The nanobody studied here covers a helix and the adjoining loop of the FAD assembly factor SdhE from an unclassified Sandarakinorhabdus, a surface where positively charged arginines lie beside aromatic rings. Every structure and binding effect below is computed, and however plausible, none has been measured.

Target sequence: MSHDHRLRRLNFRAWHRGTKEADLLIGGFATRYAAGWNDAELRWFEAILDEQDVDVMGWAFGTIAVPPAFQGPLMDDLKKLDYVAVAMR

Starting nanobody: QVQLQESGGGLVQAGGSLRLSCAASGTTLSSYDMGWYRQAPGKQREWVAGIDSDGYALYADFVKGRFTISRDNAKNTVFLQMNSLKPEDTAVYYCNRDPFFTGEVDFPWGKGTQVTVSS

Residues are numbered sequentially along each chain, without an antibody numbering scheme. Mutated residues always belong to the binder, and the residues they touch belong to the target. Each round modifies the current lead, initially the starting nanobody, and is compared with it.

## Round 1

Problem: Binder D52 in CDR2 forms a salt bridge with target R9 and rests on F12. In CDR3, F100 lies against R8 and F101 grazes W15. What does D52→W + F100→L + F101→W do?

Solution: It is predicted to diminish binding sharply, and no reliable pose emerges. Tryptophan cannot replace the charge pairing with R9, though any of the three mutations could be responsible.

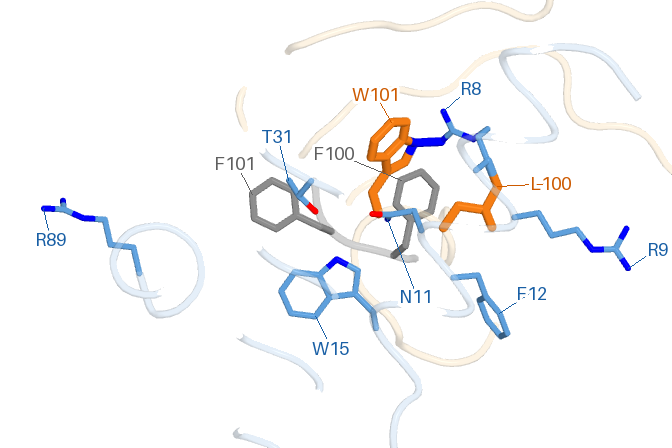
F100→L and F101→W near target R8, F12 and W15, with old side chains gray, new ones orange and target residues blue. Each close-up shows one of several predicted models, with close polar atoms joined by dashes; the description keeps to bonds found in a majority of the models.

## Round 2

Problem: CDR2's Y56 spans R9, F12 and R13, while F100 and F101 meet R8 and W15. How does Y56→I + F100→P + F101→Y fare?

Solution: Predicted binding is greatly diminished, and the nanobody has no convincing placement. Isoleucine offers less surface than tyrosine, and proline may constrain CDR3 awkwardly.

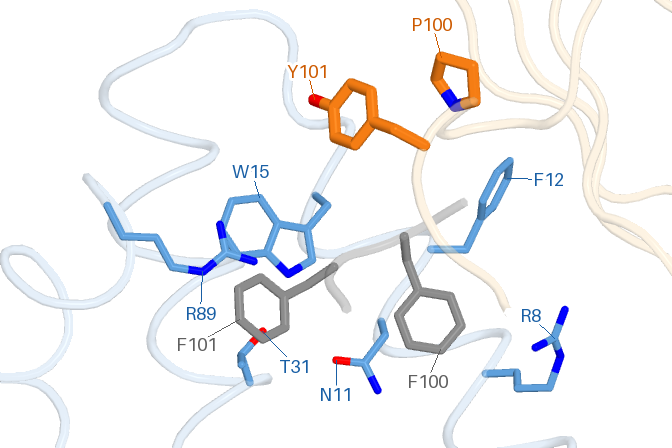
F100→P and F101→Y, overlaid on the lead's pose, near target R8, F12 and W15.

## Round 3

Problem: Y56 covers R9, F12 and R13, and F101 skims W15. What follows from Y56→I + F101→Y?

Solution: The pair is predicted to diminish binding severely, again without a dependable pose. Proline is therefore unnecessary for such a loss, but these two mutations cannot be separated.

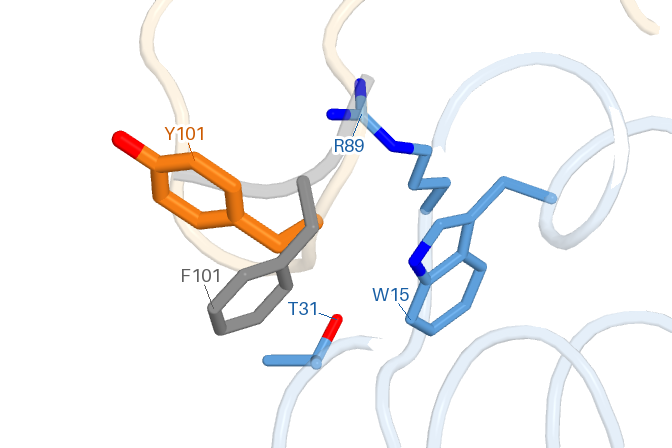
F101→Y with target W15, T31 and R89.

## Round 4

Problem: In CDR2, G50 just reaches F12 and D54 makes a salt bridge with R9. CDR3's T102 has no lasting contact. What about G50→V + D54→R + T102→G?

Solution: Expect heavily diminished binding, with no credible complex. Arginine at 54 would face another positive charge in R9, so repulsion is a plausible contributor.

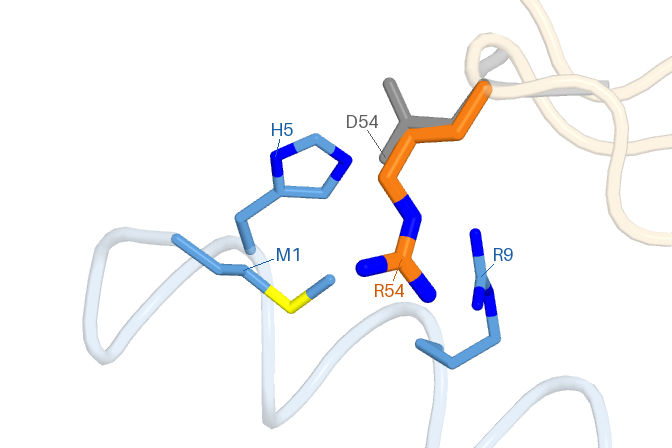
D54→R, overlaid on the lead's pose, near target M1, H5 and R9.

## Round 5

Problem: D52 pairs with R9 and leans on F12, whereas its neighbor S53 makes no consistent contact. How does D52→E + S53→T affect binding?

Solution: These conservative mutations are predicted to diminish it greatly, leaving the pose uncertain. Glutamate keeps the charge but reaches farther, so geometry may matter. Threonine's branch could also disturb the loop.

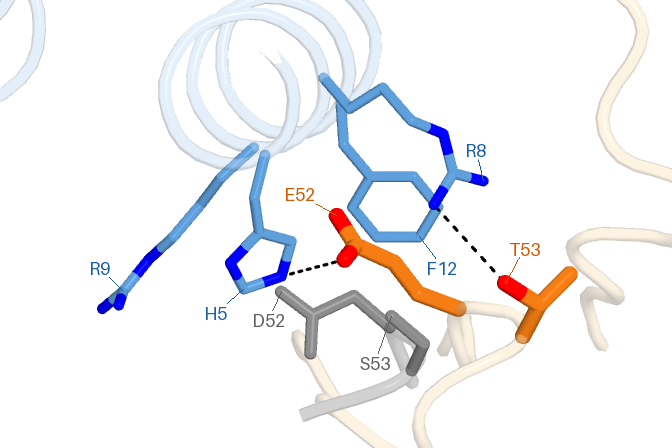
D52→E and S53→T beside target H5, R8, R9 and F12.

## Round 6

Problem: Y56 lies across R9, F12 and R13, and L58, also in CDR2, sits against F12 and H16. What comes of Y56→I + L58→A?

Solution: Modelled binding is steeply diminished, and no trustworthy pose remains. Shrinking both side chains probably removes too much nonpolar cover from F12.

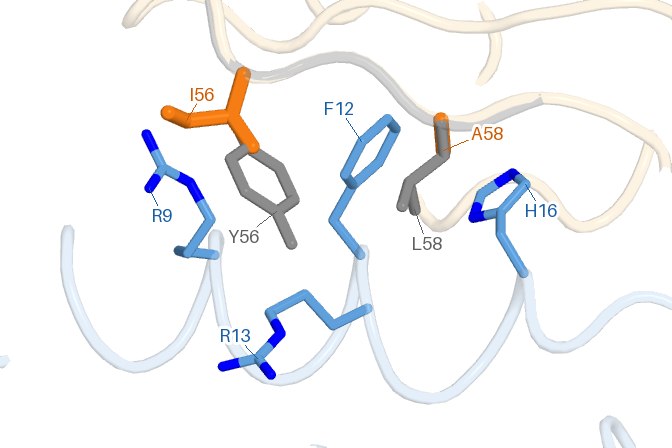
Y56→I and L58→A, overlaid on the lead's pose, with target R9, F12, R13 and H16.

## Round 7

Problem: Y56 and L58 share F12, with the former also touching R9 and R13 and the latter H16. What is the effect of Y56→W + L58→W?

Solution: This too is predicted to diminish binding sharply, with no settled placement. Two bulky indole rings so close together may crowd each other or the target helix.

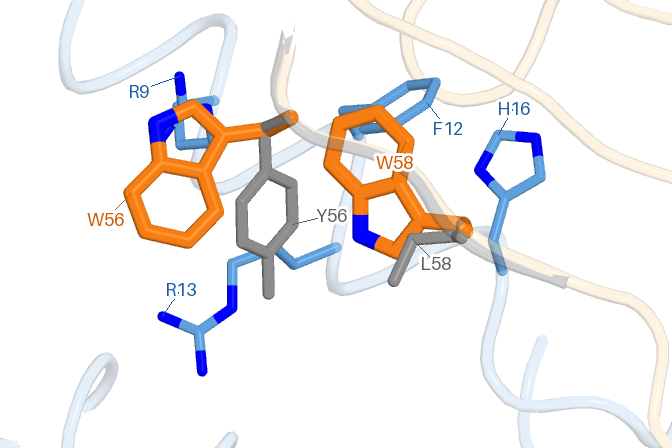
Y56→W and L58→W, overlaid on the lead's pose, with target R9, F12, R13 and H16.

## Round 8

Problem: D52 and D54 both form salt bridges with R9, and D52 also contacts F12. How does D52→S + D54→V compare?

Solution: Binding is predicted to be much diminished, and the docking becomes unreliable. Neither replacement is charged, so R9 would lose both its acidic partners.

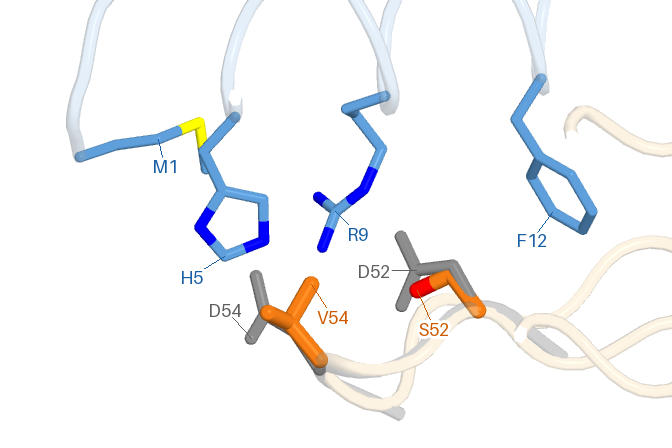
D52→S and D54→V, overlaid on the lead's pose, near target H5, R9 and F12.

## Round 9

Problem: CDR1's D33 forms a salt bridge with R8 and touches F12, while CDR3's D98 hydrogen-bonds to H16. What does D33→G + D98→T bring?

Solution: It is predicted to diminish binding, though less drastically than the earlier rounds. The pose is again uncertain. Glycine gives up both charge and packing at 33, but threonine's share of the loss is unknown.

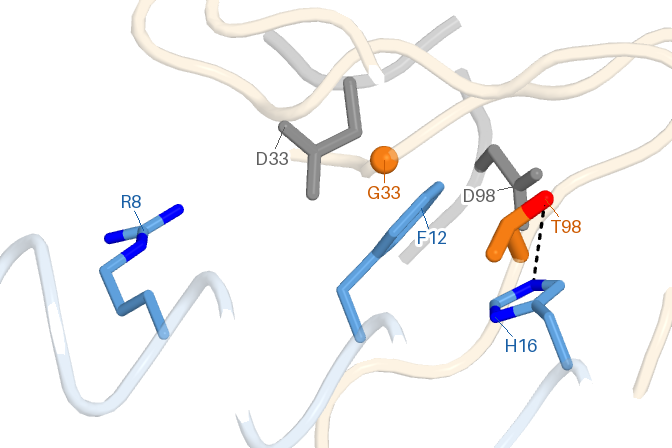
D33→G and D98→T with target R8, F12 and H16.

## Round 10

Problem: G50 brushes F12, Y56 covers R9, F12 and R13, and F100 rests on R8. What happens with G50→L + Y56→L + F100→L?

Solution: The prediction is greatly diminished binding and no clear pose. Leucine may be too large for the space between position 50 and F12, although two aromatic rings also disappear.

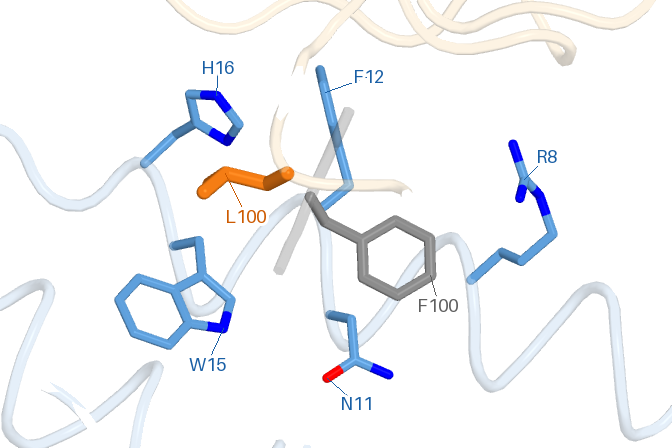
F100→L, overlaid on the lead's pose, near target R8, N11, F12 and W15.

## Round 11

Problem: G50 lightly touches F12, D54 pairs with R9, and CDR3's E104 grazes R8. How does G50→N + D54→L + E104→D fare?

Solution: Together they are predicted to diminish binding heavily, yielding no reliable complex. Leucine cannot form the salt bridge, and asparagine may fit poorly against the nonpolar F12 ring.

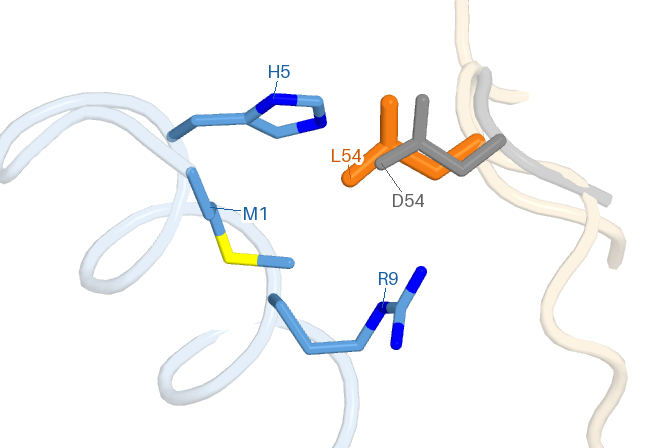
D54→L, overlaid on the lead's pose, near target M1, H5 and R9.

## Round 12

Problem: D54 is salt-bridged to R9, while F100 presses on R8 and E104 only skims it. What results from D54→Q + F100→V + E104→W?

Solution: Computed binding is severely diminished, with the placement unresolved. Removing two negative charges near the target's arginines is a possible cause.

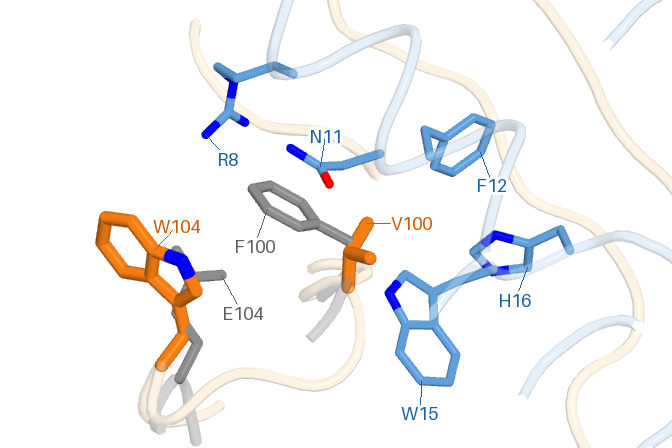
F100→V and E104→W near target R8, N11, F12 and W15.

## Round 13

Problem: Within CDR3, D98 hydrogen-bonds to H16, F100 lies on R8 and F101 brushes W15. What does D98→L + F100→L + F101→G do?

Solution: It is predicted to boost binding, and this variant becomes the current lead. The pose shifts: L98 packs against F12 and H16, L100 meets N11 and W15, and G101 still grazes W15. Binder W47 gains contact with G18, while D33 loses its salt bridge to R8.

Nonpolar packing on the rings may outweigh the lost polar bonds, and glycine may help the loop settle. F100→L also appeared in two losing variants, so its value seems to depend on context.

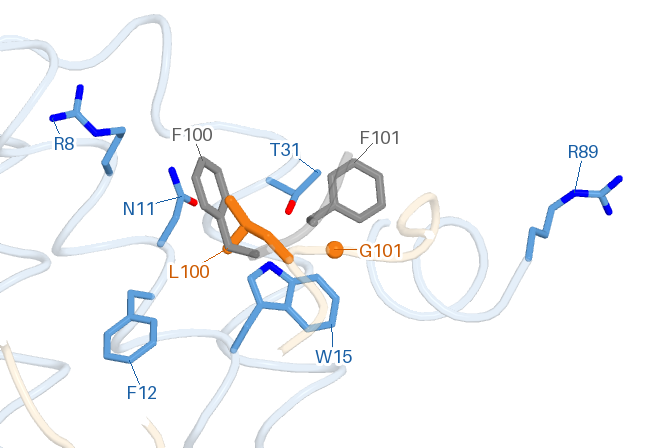
F100→L and F101→G near target R8, N11, F12 and W15.

## Round 14

Problem: In the current lead, S53 has no lasting contact, and T102 skims W15, A87, M88 and R89. How does S53→I + T102→G affect binding?

Solution: Predicted binding gets a boost, and both mutations are kept. I53 lies against R8, and G102 retains only a light touch on W15. Binder D33 regains its salt bridge with R8, while L100 leaves N11. Isoleucine suits the hydrocarbon stretch of an arginine side chain, though added flexibility at 102 could also contribute.

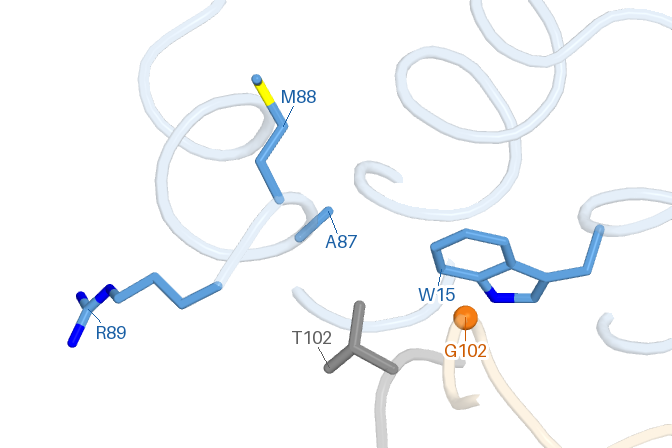
T102→G with target W15, A87, M88 and R89.

## Round 15

Problem: G50 grazes F12, Y56 spans R9, F12 and R13, and L100 now only brushes R8. What follows from G50→A + Y56→I + L100→N?

Solution: The trio is predicted to boost binding and joins the current lead. The pose moves again. A50 packs on F12 and H16, I56 just reaches F12, and N100 makes a hydrogen bond with N11 involving the backbone.

Elsewhere on the binder, Q44 hydrogen-bonds to K20, D61 bonds backbone to backbone with G18, and L58 gains H16 while leaving R13. D54 loses its hydrogen bond and packing with H5.

Alanine's methyl may fill a gap too tight for the valine, leucine and asparagine tried earlier. Y56→I appeared in three losing variants, so it may be tolerable only in this new setting. No single mutation can claim the gain.

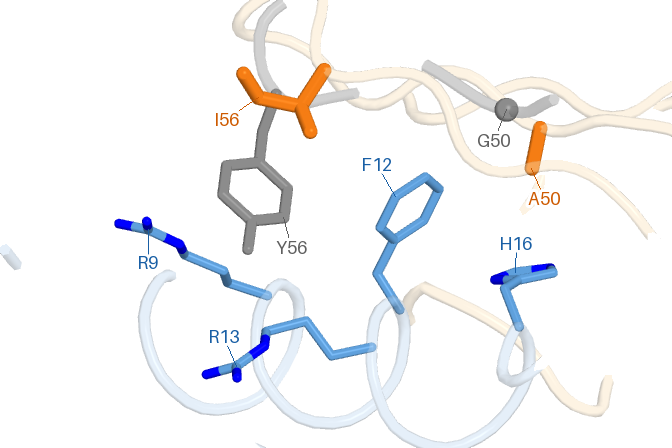
G50→A and Y56→I with target R9, F12, R13 and H16.

## Round 16

Problem: S31 in CDR1 and A57 in CDR2 make no consistent contacts, while L58 rests on F12 and H16. What about S31→N + A57→T + L58→A?

Solution: Binding is predicted to diminish sharply. N31 grazes R8, T57 stays clear, and A58 still touches both rings. The binder gains a D54 hydrogen bond to H5 and L98 packing on F12. It loses D33's packing on F12 and the hydrogen bonds from Q44 to K20 and N100 to N11. A shorter residue at 58 may let the nanobody settle differently.

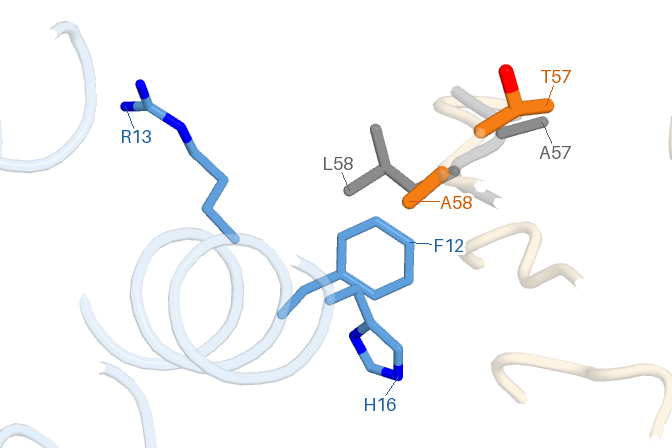
A57→T and L58→A beside target F12, R13 and H16.

## Round 17

Problem: A57 has no regular partner, and L58 covers F12 and H16. How does A57→T + L58→A fare with S31 unchanged?

Solution: Again, predicted binding is greatly diminished. T57 skims F12, A58 keeps both ring contacts, and the gains and losses elsewhere match round 16. S31→N is thus not needed for the decline.

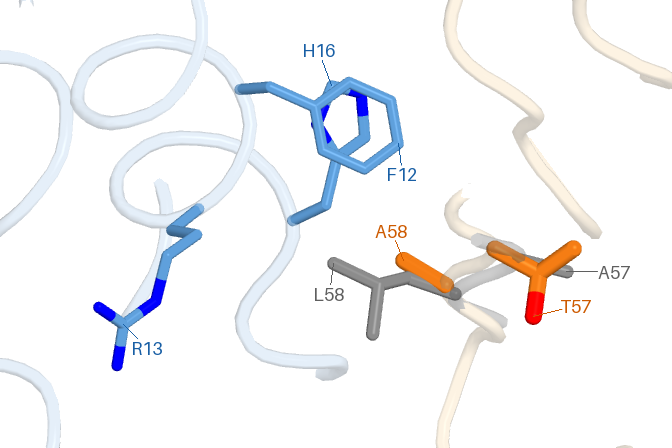
A57→T and L58→A with target F12, R13 and H16.

## Round 18

Problem: S31 and CDR3's F107 lack lasting contacts, and L58 lies against F12 and H16. What comes of S31→N + L58→A + F107→G?

Solution: It is predicted to diminish binding, though less steeply than the previous two rounds. N31 and G107 stay off the target, and A58 meets both rings. Binder W47, D54 and L98 gain contacts with G18, H5 and F12 respectively, but N100 loses its bond to N11. The surviving bond between Q44 and K20 may limit the damage.

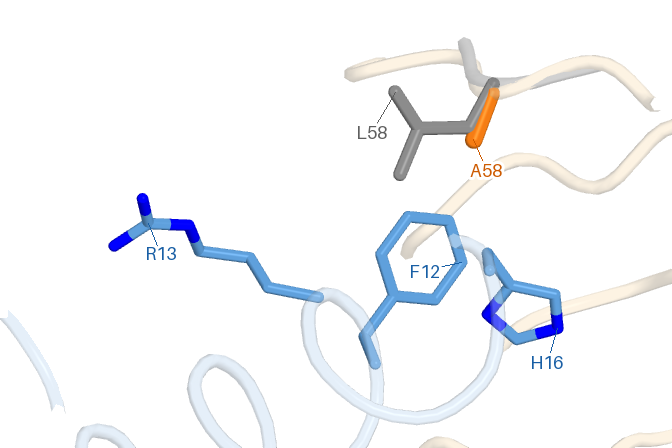
L58→A beside target F12, R13 and H16.

## Round 19

Problem: With S31 making no regular contact and L58 touching F12 and H16, what does S31→N + L58→A do?

Solution: Modelled binding is heavily diminished. N31 brushes R8 and A58 still reaches both rings, but Q44 loses its bond to K20. F107→G therefore seems to have softened the loss in round 18, by means its contacts do not reveal. L58→A is never tested alone, but it is common to these four declines, suggesting that alanine supports the interface less well than leucine.

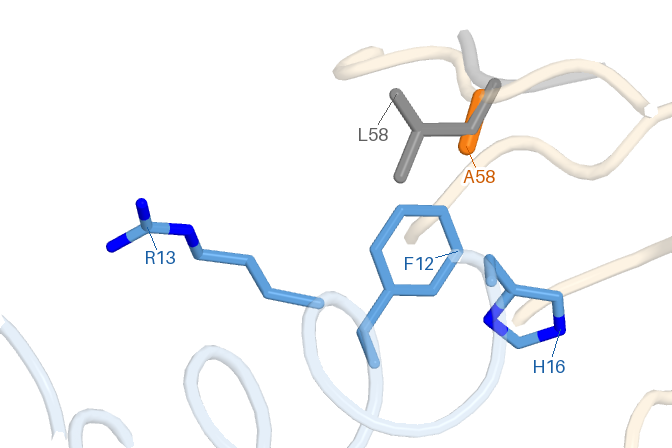
L58→A with target F12, R13 and H16.

## What the target favors

The best design is the lead from round 15. Relative to the start, it carries G50→A + S53→I + Y56→I + D98→L + F100→N + F101→G + T102→G, which are predicted to boost binding greatly and give a confidently modelled interface.

Final nanobody: QVQLQESGGGLVQAGGSLRLSCAASGTTLSSYDMGWYRQAPGKQREWVAAIDIDGIALYADFVKGRFTISRDNAKNTVFLQMNSLKPEDTAVYYCNRLPNGGGEVDFPWGKGTQVTVSS

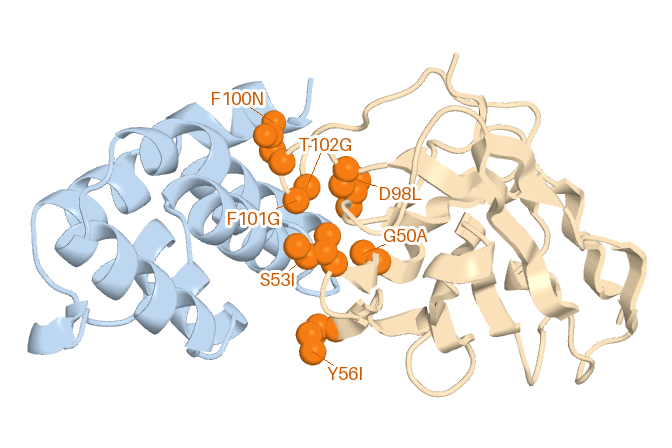
The final complex, with the target pale blue, the binder pale orange and the side chains that differ from the start as orange spheres.

The predictions favor close packing around target F12 and H16. Binder A50 and L58 touch both rings, D33 and D52 rest on F12, and W47 meets H16. This suggests a small side chain at 50 and a medium-sized nonpolar one at 58, with isoleucine at 53 covering target H5. Polar contacts secure the edges: binder Q44 with K20, N100 with N11, and the D61 backbone with G18. Leucine at 98 and glycines at 101 and 102 accompany predicted gains, though never in isolation.

The predictions disfavor combinations that shrink L58, put anything larger than alanine at 50, or introduce tryptophans at 56 and 58. Every variant replacing D33, D52 or D54 also fares worse, so these aspartates are best kept, even though the final pose shows no steady salt bridge.